Mutating a nanobody against a bacterial hydrolase

The target was a bacterial AB hydrolase-1 domain-containing protein, and the sequence used may represent just one domain of it.

Target sequence: MVETRILTPRGVTLAGTFVSPVDSVDAAVLFSHSFLADRHSAEHFDRLARQYRAAGYATLEFDYSGHGQSGDEIITLDAEVEDLRAASGWLADQGYSRQIVHAHSFGASVALTARPKAVLTYILSSPRIGPMSVDWRQIFSEDQLADLEQIGATTIPDDSASMRRQFTISKQTLADLSMGDANKLLAGLDKPTLIIHDATDAEFGLLEMTQEAFPLLPNGSRVEVAQDAFFGESINVEALDAPSLEWVRRWVPVVRGR

Its binding site was made mostly of loops, with a few helical stretches. Phe35, Leu36, Ile139, Phe140 and Ile156 formed a hydrophobic patch near a loop running from Met132 to Asp135. Elsewhere, Phe204 sat beside the acidic Asp201 and Glu203.

The binder was a nanobody, with three binding loops (CDR1, CDR2 and CDR3) on a supporting framework. Numbering runs sequentially along each chain and follows no antibody scheme.

Starting nanobody: EVQLVESGGGVVQPGGSLRLSCVASRIHARFIDMAWYRQTPGNQRDWLATIQISGTLFYADSVKGRFTVSRDNAKNTVYLQMNSLRPEDTALYYCRDHDLGYWGQGTLVTVSS

The predicted pose of the binder on its target:
């Protein structure tokens, strides 16, 4: 297990955890966390990373710019796209040329936009593949709205376990969160993609968006709807994560060191 | 690290009303979808209502027209207004954060004469 630092083209340093099983060769899982989350995704990614390592894959969990222990920056889709590409490049420099991206929620939008060249397949949990209209003035305080107008940026407190005090966002951040046109996100995607919705995603309107977008996915792609939620207590974790493990074994089989 | 705290439960007569609150300890709750569920002993949790970040609302058929979900972002709070309560609404009520998936301890609603 290695704490690692990844320099981005913008000069921001990304913080991450890289773990390579003894018998791993060239296959790695790169995680893409959601908006205002961190590399752990509320234990979700830590759990998955342990299972991927037991199956022989190296894992990289990292914090996007402006999140967790990574360098501070205004959070934007463009910045996160560069961050994911930098993390993928870092893995390739370590000898991991056969990569899987496992992305959650908005992290799926980042992954689908970034499309790092070493990535052979995508696993997307609870993605939002469709636009939504948001009246951001109903979300922010009067002080935050004034900052956005006067400075072009505002902050949101970070109350996670990280040492970060706040997230910095702009009007561009809000536009990025609202823009999820399926045709644009999926245009030219030629890597097989697994979409996994948990038991609650239909209740949040996400499954319908995926069903509508499914014809845009490349051949070999699949949608799974799990019996349990991704998060919480008393869930059958092995059954919940099995489709992801089966997927990576199929599309990016490991060759253990002989 | 309790992230969601439900309150407002109690004992009420049939036909009565209650307003449940869900206070998120993390400010990011304004930027994700939130939902209400309930559970009776021996059963799985039943979904009741969802409020998306967009303001779009969804309701289960069993509560449509009687329950209203709303959000007060200044207080980082999601509400469930329950009207025309029936004995079958007796349950432990939970809120849930979609992205992080934590459940609170719940708040008990008892509808009895």

All the structures and effects described here were predicted by computer, and none was measured.

The first trial changed the binder's Ser54 to Glu in CDR2, where the serine only grazed the target's Met132, Ser133 and Val134. The variant showed a loss of predicted affinity and was dropped. It could not be placed reliably on the target, so the cause is uncertain, but a longer side chain may have fitted poorly so close to that loop.

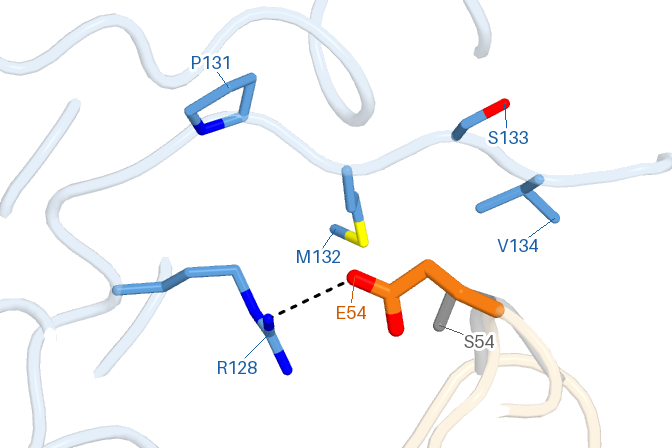
Ser54 to Glu near the target's Met132, Ser133 and Val134, with the old side chain in gray, the new one in orange and target residues in blue. These views use one predicted model apiece and draw its polar contacts as dashes; a bond that most other predictions lack is treated as absent in the text.

The second trial paired Arg96 to Leu with Gly101 to Ile, both in CDR3. The arginine formed a salt bridge with the target's Asp198 and a hydrogen bond with Thr200, while the glycine brushed Phe231 and Gly232. The pair was predicted to make little difference to binding and was not kept. This hinted that the arginine's polar contacts were dispensable, although the variant's position on the target was uncertain.

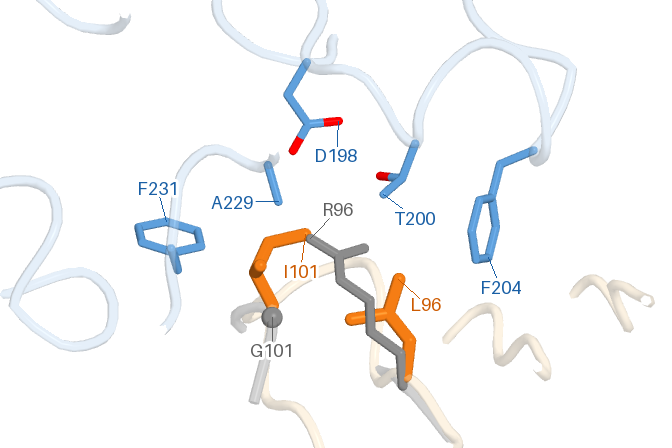
Arg96 to Leu and Gly101 to Ile, with the target's Asp198, Thr200 and Phe231.

Next came Ile53 to Leu, at a CDR2 position resting against the target's Met132 and Val134. With this mutation, the modelled interaction was about as strong as before, and the starting design stayed. Leucine, an isomer of isoleucine, touched the same target residues, which may explain the tie. Elsewhere, the binder's Phe58 gained contact with the target's Gly205, while its Arg26 lost the target's Ser160 and its Phe31 lost the target's Phe35 and Leu36.

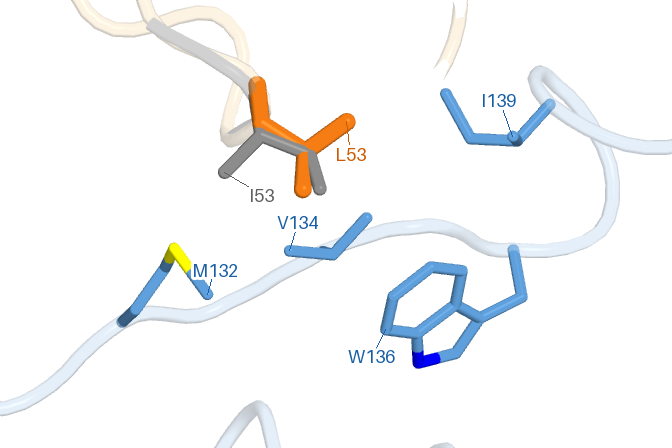
Ile53 to Leu, with the target's Met132, Val134, Trp136 and Ile139.

The fourth trial combined Arg96 to Val with His98 to Tyr. The arginine engaged the target's Asp198 and Thr200, and the histidine hydrogen bonded to Asp201 while lying against Phe204 and Leu206. The mutations weakened predicted binding and were discarded. No dependable structure emerged. Since losing the arginine had seemed tolerable earlier, suspicion fell on the tyrosine, which may have been too long for the histidine's niche, but it was not tested alone.

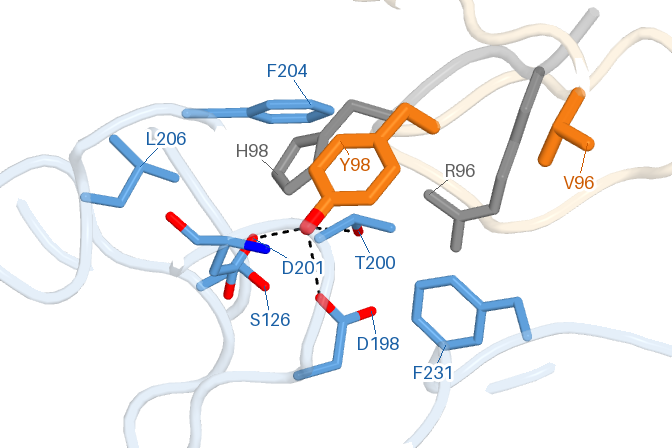
His98 to Tyr and Arg96 to Val, with the target's Asp198, Thr200, Asp201, Phe204 and Leu206.

The fifth trial changed Ser54 to Leu, replacing the serine at the edge of the target's Met132 to Val134 stretch with a hydrophobic residue. Predicted affinity fell, so serine stayed. The variant's binding geometry was unresolved, but with a charged and a greasy replacement both faring poorly, size looked a likelier problem than polarity.

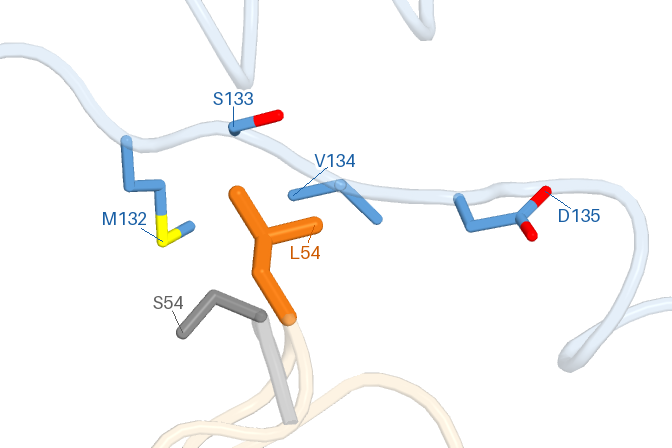
Ser54 to Leu, overlaid on the earlier design's pose beside the target's Met132, Ser133, Val134 and Asp135.

The sixth trial paired Leu100 to Arg with Gly101 to Glu in CDR3. The leucine leaned on the target's Ala42, and the glycine brushed Phe231 and Gly232. The pair was expected to leave binding much as it was, and it was not kept. The new arginine hydrogen bonded to the backbone of the target's Leu36, and the glutamate only skimmed Gly232. Any benefit may have been offset as the binder's Ile27 left the target's Ile156 and its Asp99 lost the bonds to the target's Ser34 and Ser105.

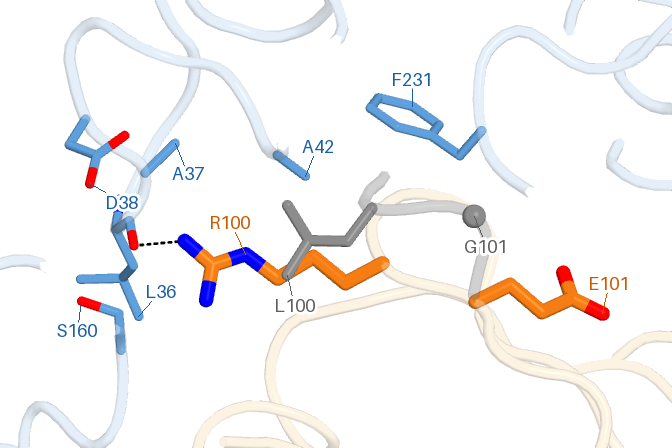
Leu100 to Arg and Gly101 to Glu, with the target's Leu36, Ala37, Ala42 and Phe231.

The seventh trial made two mutations, Thr50 to Leu and Asp99 to Leu. The threonine, in CDR2, hydrogen bonded to the backbone of the target's Glu203 and touched Phe204. The aspartate, in CDR3, hydrogen bonded to the target's Ser34 and Ser105, and through its backbone to His104. Together the mutations undermined the modelled interaction, and neither was kept. How this variant sat on the target remained unclear. Leucine's side chain cannot hydrogen bond and might have crowded either position.

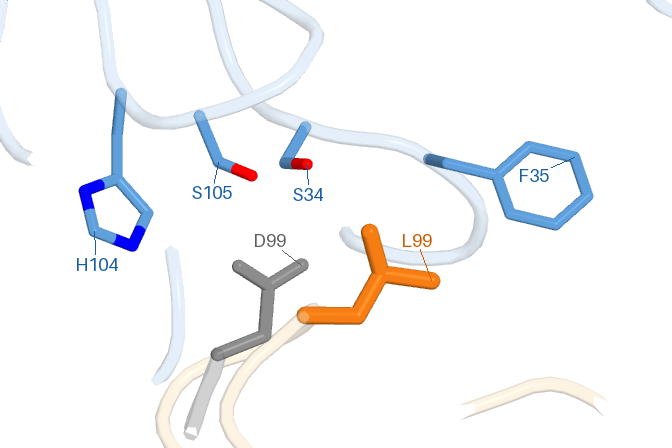
Asp99 to Leu, with the target's Ser34, Phe35, His104 and Ser105.

The eighth trial shortened Ile27 to Val in CDR1, where the isoleucine lay against the target's Ile156 and Pro157. The mutation had no clear effect on predicted binding and was not adopted. Valine's similar branched, nonpolar shape may have served equally well, but the structure was too uncertain to show it.

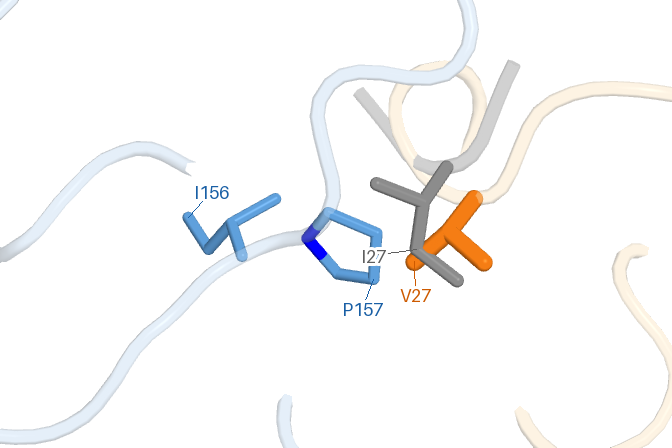
Ile27 to Val, with the target's Ile156 and Pro157.

The ninth trial joined Phe31 to Asn in CDR1 with Tyr102 to His in CDR3. The phenylalanine sat among the target's Phe35, Leu36, Ile139, Phe140 and Ile156, and the tyrosine touched Ala42. The variant lost predicted affinity and was set aside, with no reliable placement. A small polar amide would be a poor substitute for an aromatic ring in that hydrophobic patch, although the histidine may also have contributed.

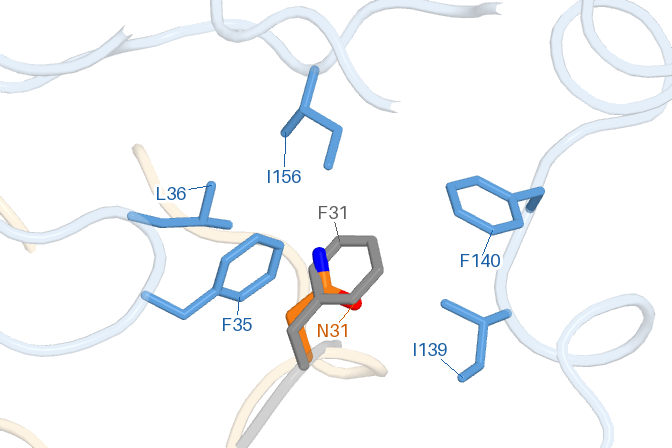
Phe31 to Asn, overlaid on the earlier design's pose among the target's Phe35, Leu36, Ile139, Phe140 and Ile156.

The tenth trial enlarged the binder's Ala35 to Leu in CDR1, where the alanine met the target's Phe204. This was predicted to impair binding, and alanine stayed. The new contacts could not be established, but there may have been no room for a larger group against the ring.

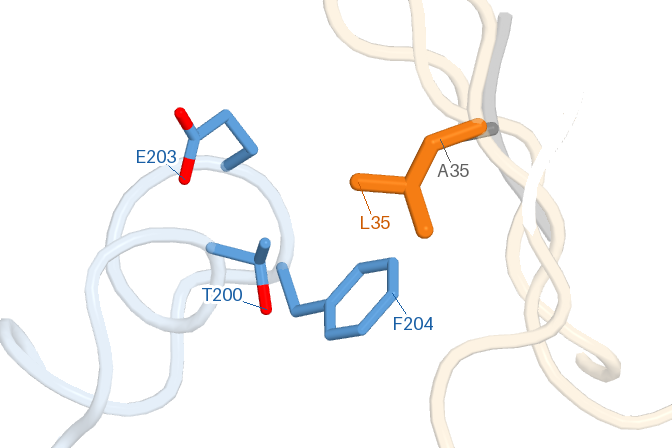
Ala35 to Leu, with the target's Thr200, Glu203 and Phe204.

The eleventh trial combined His28 to Val in CDR1 with Asp99 to Gly in CDR3. The histidine touched the target's Leu36, and the aspartate hydrogen bonded to Ser34, His104 and Ser105. Due to these mutations, the predicted interaction was reinforced, and the variant became the best design so far. Valine kept the Leu36 contact, while glycine gave up the hydrogen bonds and only grazed the target's Phe231. The binder's Tyr37 settled against the target's Glu203, and its Leu100 left the target's Ala42. Valine may have suited its nonpolar partner better, or burying the aspartate's charge may have cost more than its bonds repaid. The trial could not separate the two.

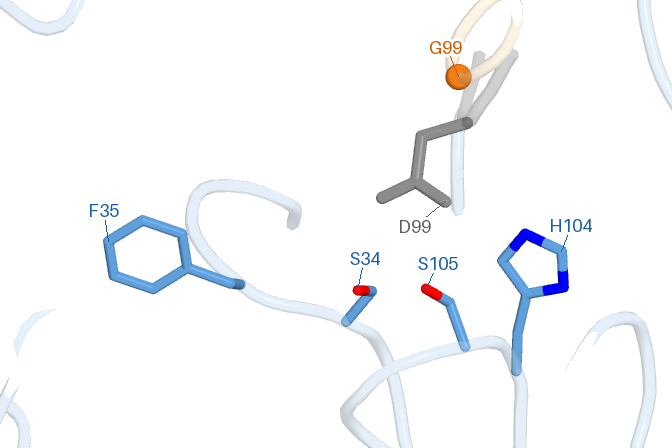
Asp99 to Gly, with the target's Ser34, Phe35, His104 and Ser105.

The twelfth trial changed Asp33 to Asn in that new design, where the CDR1 aspartate formed a salt bridge with the target's Arg128 and touched Phe204. The mutation weakened predicted binding and was rejected. No trustworthy structure resulted, but asparagine is nearly the same size and neutral, which suggested that the negative charge mattered.

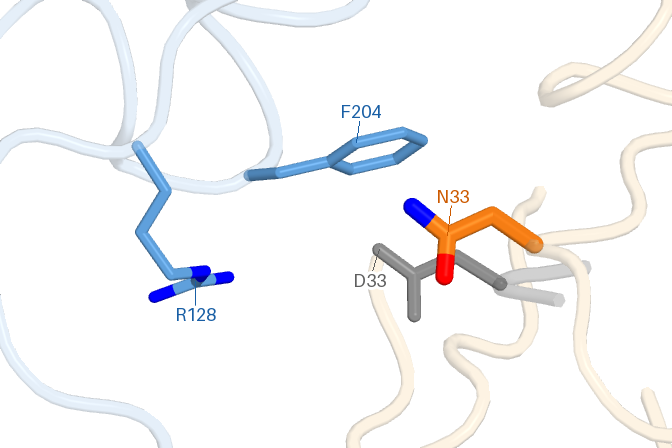
Asp33 to Asn, with the target's Arg128 and Phe204.

The thirteenth trial paired Ile32 to Ser with Met34 to Trp in CDR1. The isoleucine had no consistent contact with the target, and the methionine only just reached its Phe204. The variant gained predicted affinity, and both mutations were carried forward. Neither new residue touched the target more than before, so their own contacts did not explain the result. They may have adjusted the binder's loops, since its Ile53 now reached the target's Ile139 and its Leu100 met the target's Phe231.

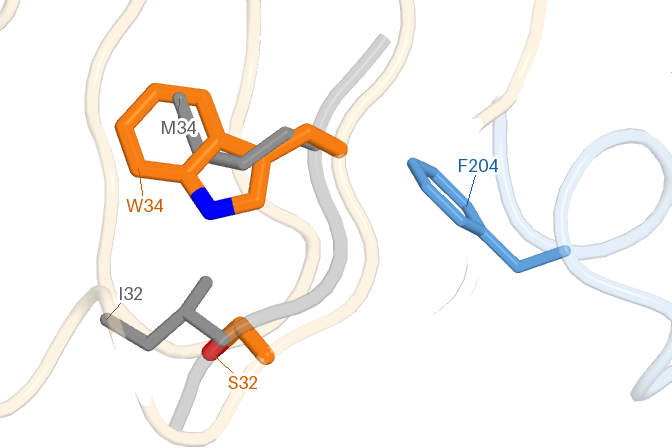
Met34 to Trp and Ile32 to Ser, with the target's Phe204.

The fourteenth trial repeated Ile53 to Leu. In the best design so far, the isoleucine touched the target's Met132, Val134, Trp136 and Ile139. The mutation was predicted to improve binding and was kept. Leucine retained contact with Val134 and Ile139, and its backbone hydrogen bonded to that of the target's Asp135. The same swap had been neutral earlier, so the intervening mutations may have positioned CDR2 to make this bond.

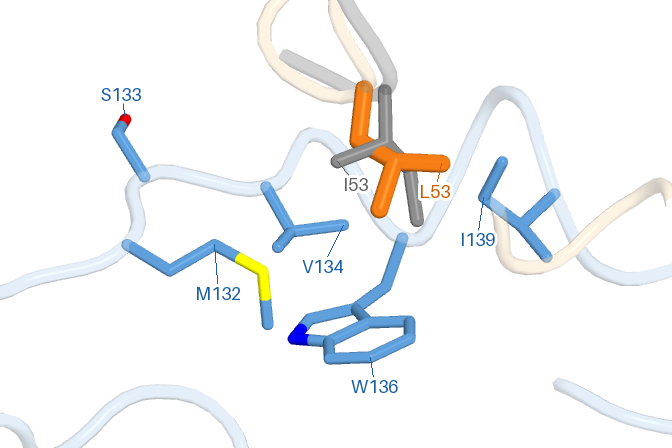
Ile53 to Leu, with the target's Met132, Ser133, Val134, Trp136 and Ile139.

The fifteenth trial combined Ser54 to Phe with Leu100 to Val. By then the serine lay against the target's Ser133, their backbones hydrogen bonded, and the leucine touched the target's Ala37, Ala42 and Phe231. Due to this pair, the modelled interaction was severely undermined, and both were dropped. Phenylalanine spread over the target's Met132, Ser133, Val134 and Trp136, and the binder's Gln52 gained a bond to the target's Phe204 backbone. However, the backbone bonds to the target's Ser133 and Asp135 vanished, and valine did not reach Ala37. The ring may have pried the paired backbones apart, though the valine could share the blame.

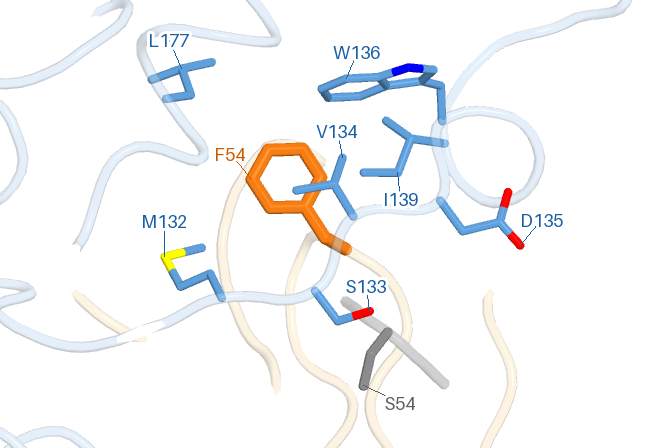
Ser54 to Phe, with the target's Met132, Ser133, Val134, Asp135 and Trp136.

The sixteenth trial changed Arg96 to Lys. In the best design so far, the arginine made only glancing contact with the target's Asp198, Phe204, Ala229 and Phe231. The mutation improved predicted binding and was retained. Lysine skimmed the same residues apart from Asp198, so the contacts offered no clear explanation. A slimmer side chain may simply have fitted more easily in this design.

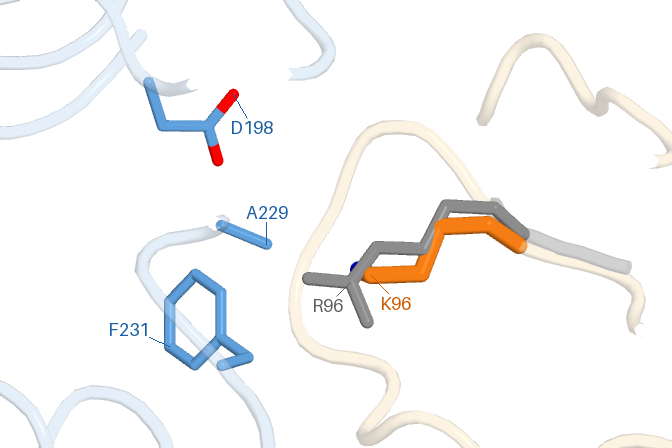
Arg96 to Lys, with the target's Asp198, Ala229 and Phe231.

The seventeenth trial paired Leu53 to Lys with Ser54 to His. The leucine touched the target's Val134 and Ile139, and the two binder residues made backbone bonds to Asp135 and Ser133, respectively. The variant suffered a large loss of predicted affinity and was discarded. Lysine touched the target's Met132 and Val134, but lost the Asp135 bond and brought its positive charge close to Arg128. Histidine lay against Ser133 and Val134, still bonding to the Ser133 backbone. Charge repulsion and added bulk were both plausible causes.

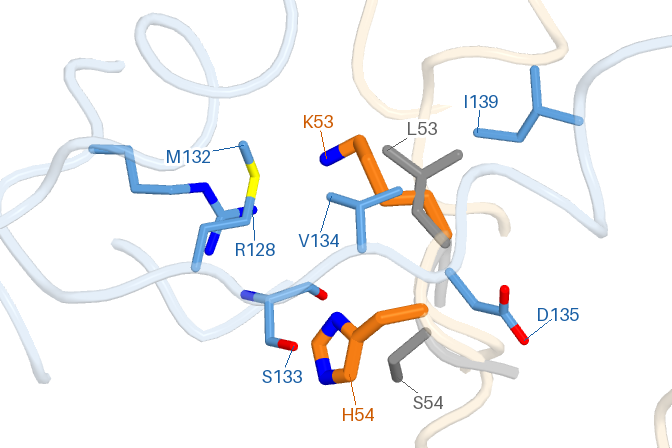
Leu53 to Lys and Ser54 to His, with the target's Arg128, Met132, Ser133, Val134 and Asp135.

The best design overall came from the sixteenth trial and carried His28 to Val, Ile32 to Ser, Met34 to Trp, Ile53 to Leu, Arg96 to Lys and Asp99 to Gly. It was predicted to bind far better than the starting nanobody, with a confidently modelled interface.

Final nanobody: EVQLVESGGGVVQPGGSLRLSCVASRIVARFSDWAWYRQTPGNQRDWLATIQLSGTLFYADSVKGRFTVSRDNAKNTVYLQMNSLRPEDTALYYCKDHGLGYWGQGTLVTVSS

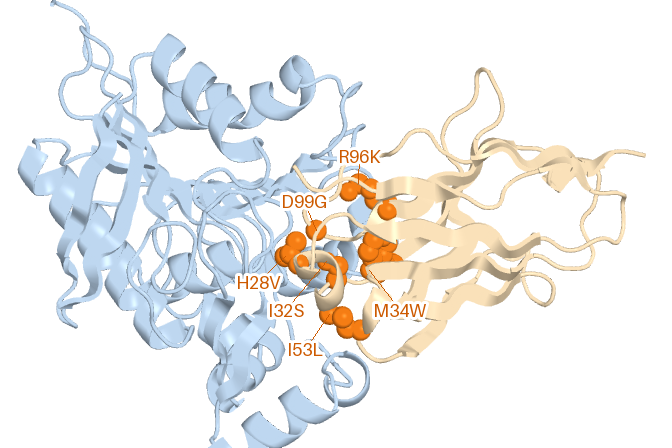
The whole final complex, with the target in pale blue, the binder in pale orange and side chains that differ from the start as orange spheres.

Against this target, the predictions favored an aromatic residue at binder position 31 in the hydrophobic patch, supported by nonpolar residues at 27 and 28 and by Arg26 paired with the target's Asp159. Around the target's Phe204, they favored a binder with a small Ala35, a negative Asp33 facing the target's Arg128, and Thr50 and His98 left in place. In CDR2, leucine at 53 and a small serine at 54 went with backbone bonding to the target's loop. In CDR3, lysine was preferred to arginine at 96, and the best design had glycine at 99 and leucine at 100. The changes to avoid were bulk at binder positions 35 and 54, loss of the charge at 33 and, on the less certain evidence of paired mutations, a small polar residue at 31 or a positive charge at 53.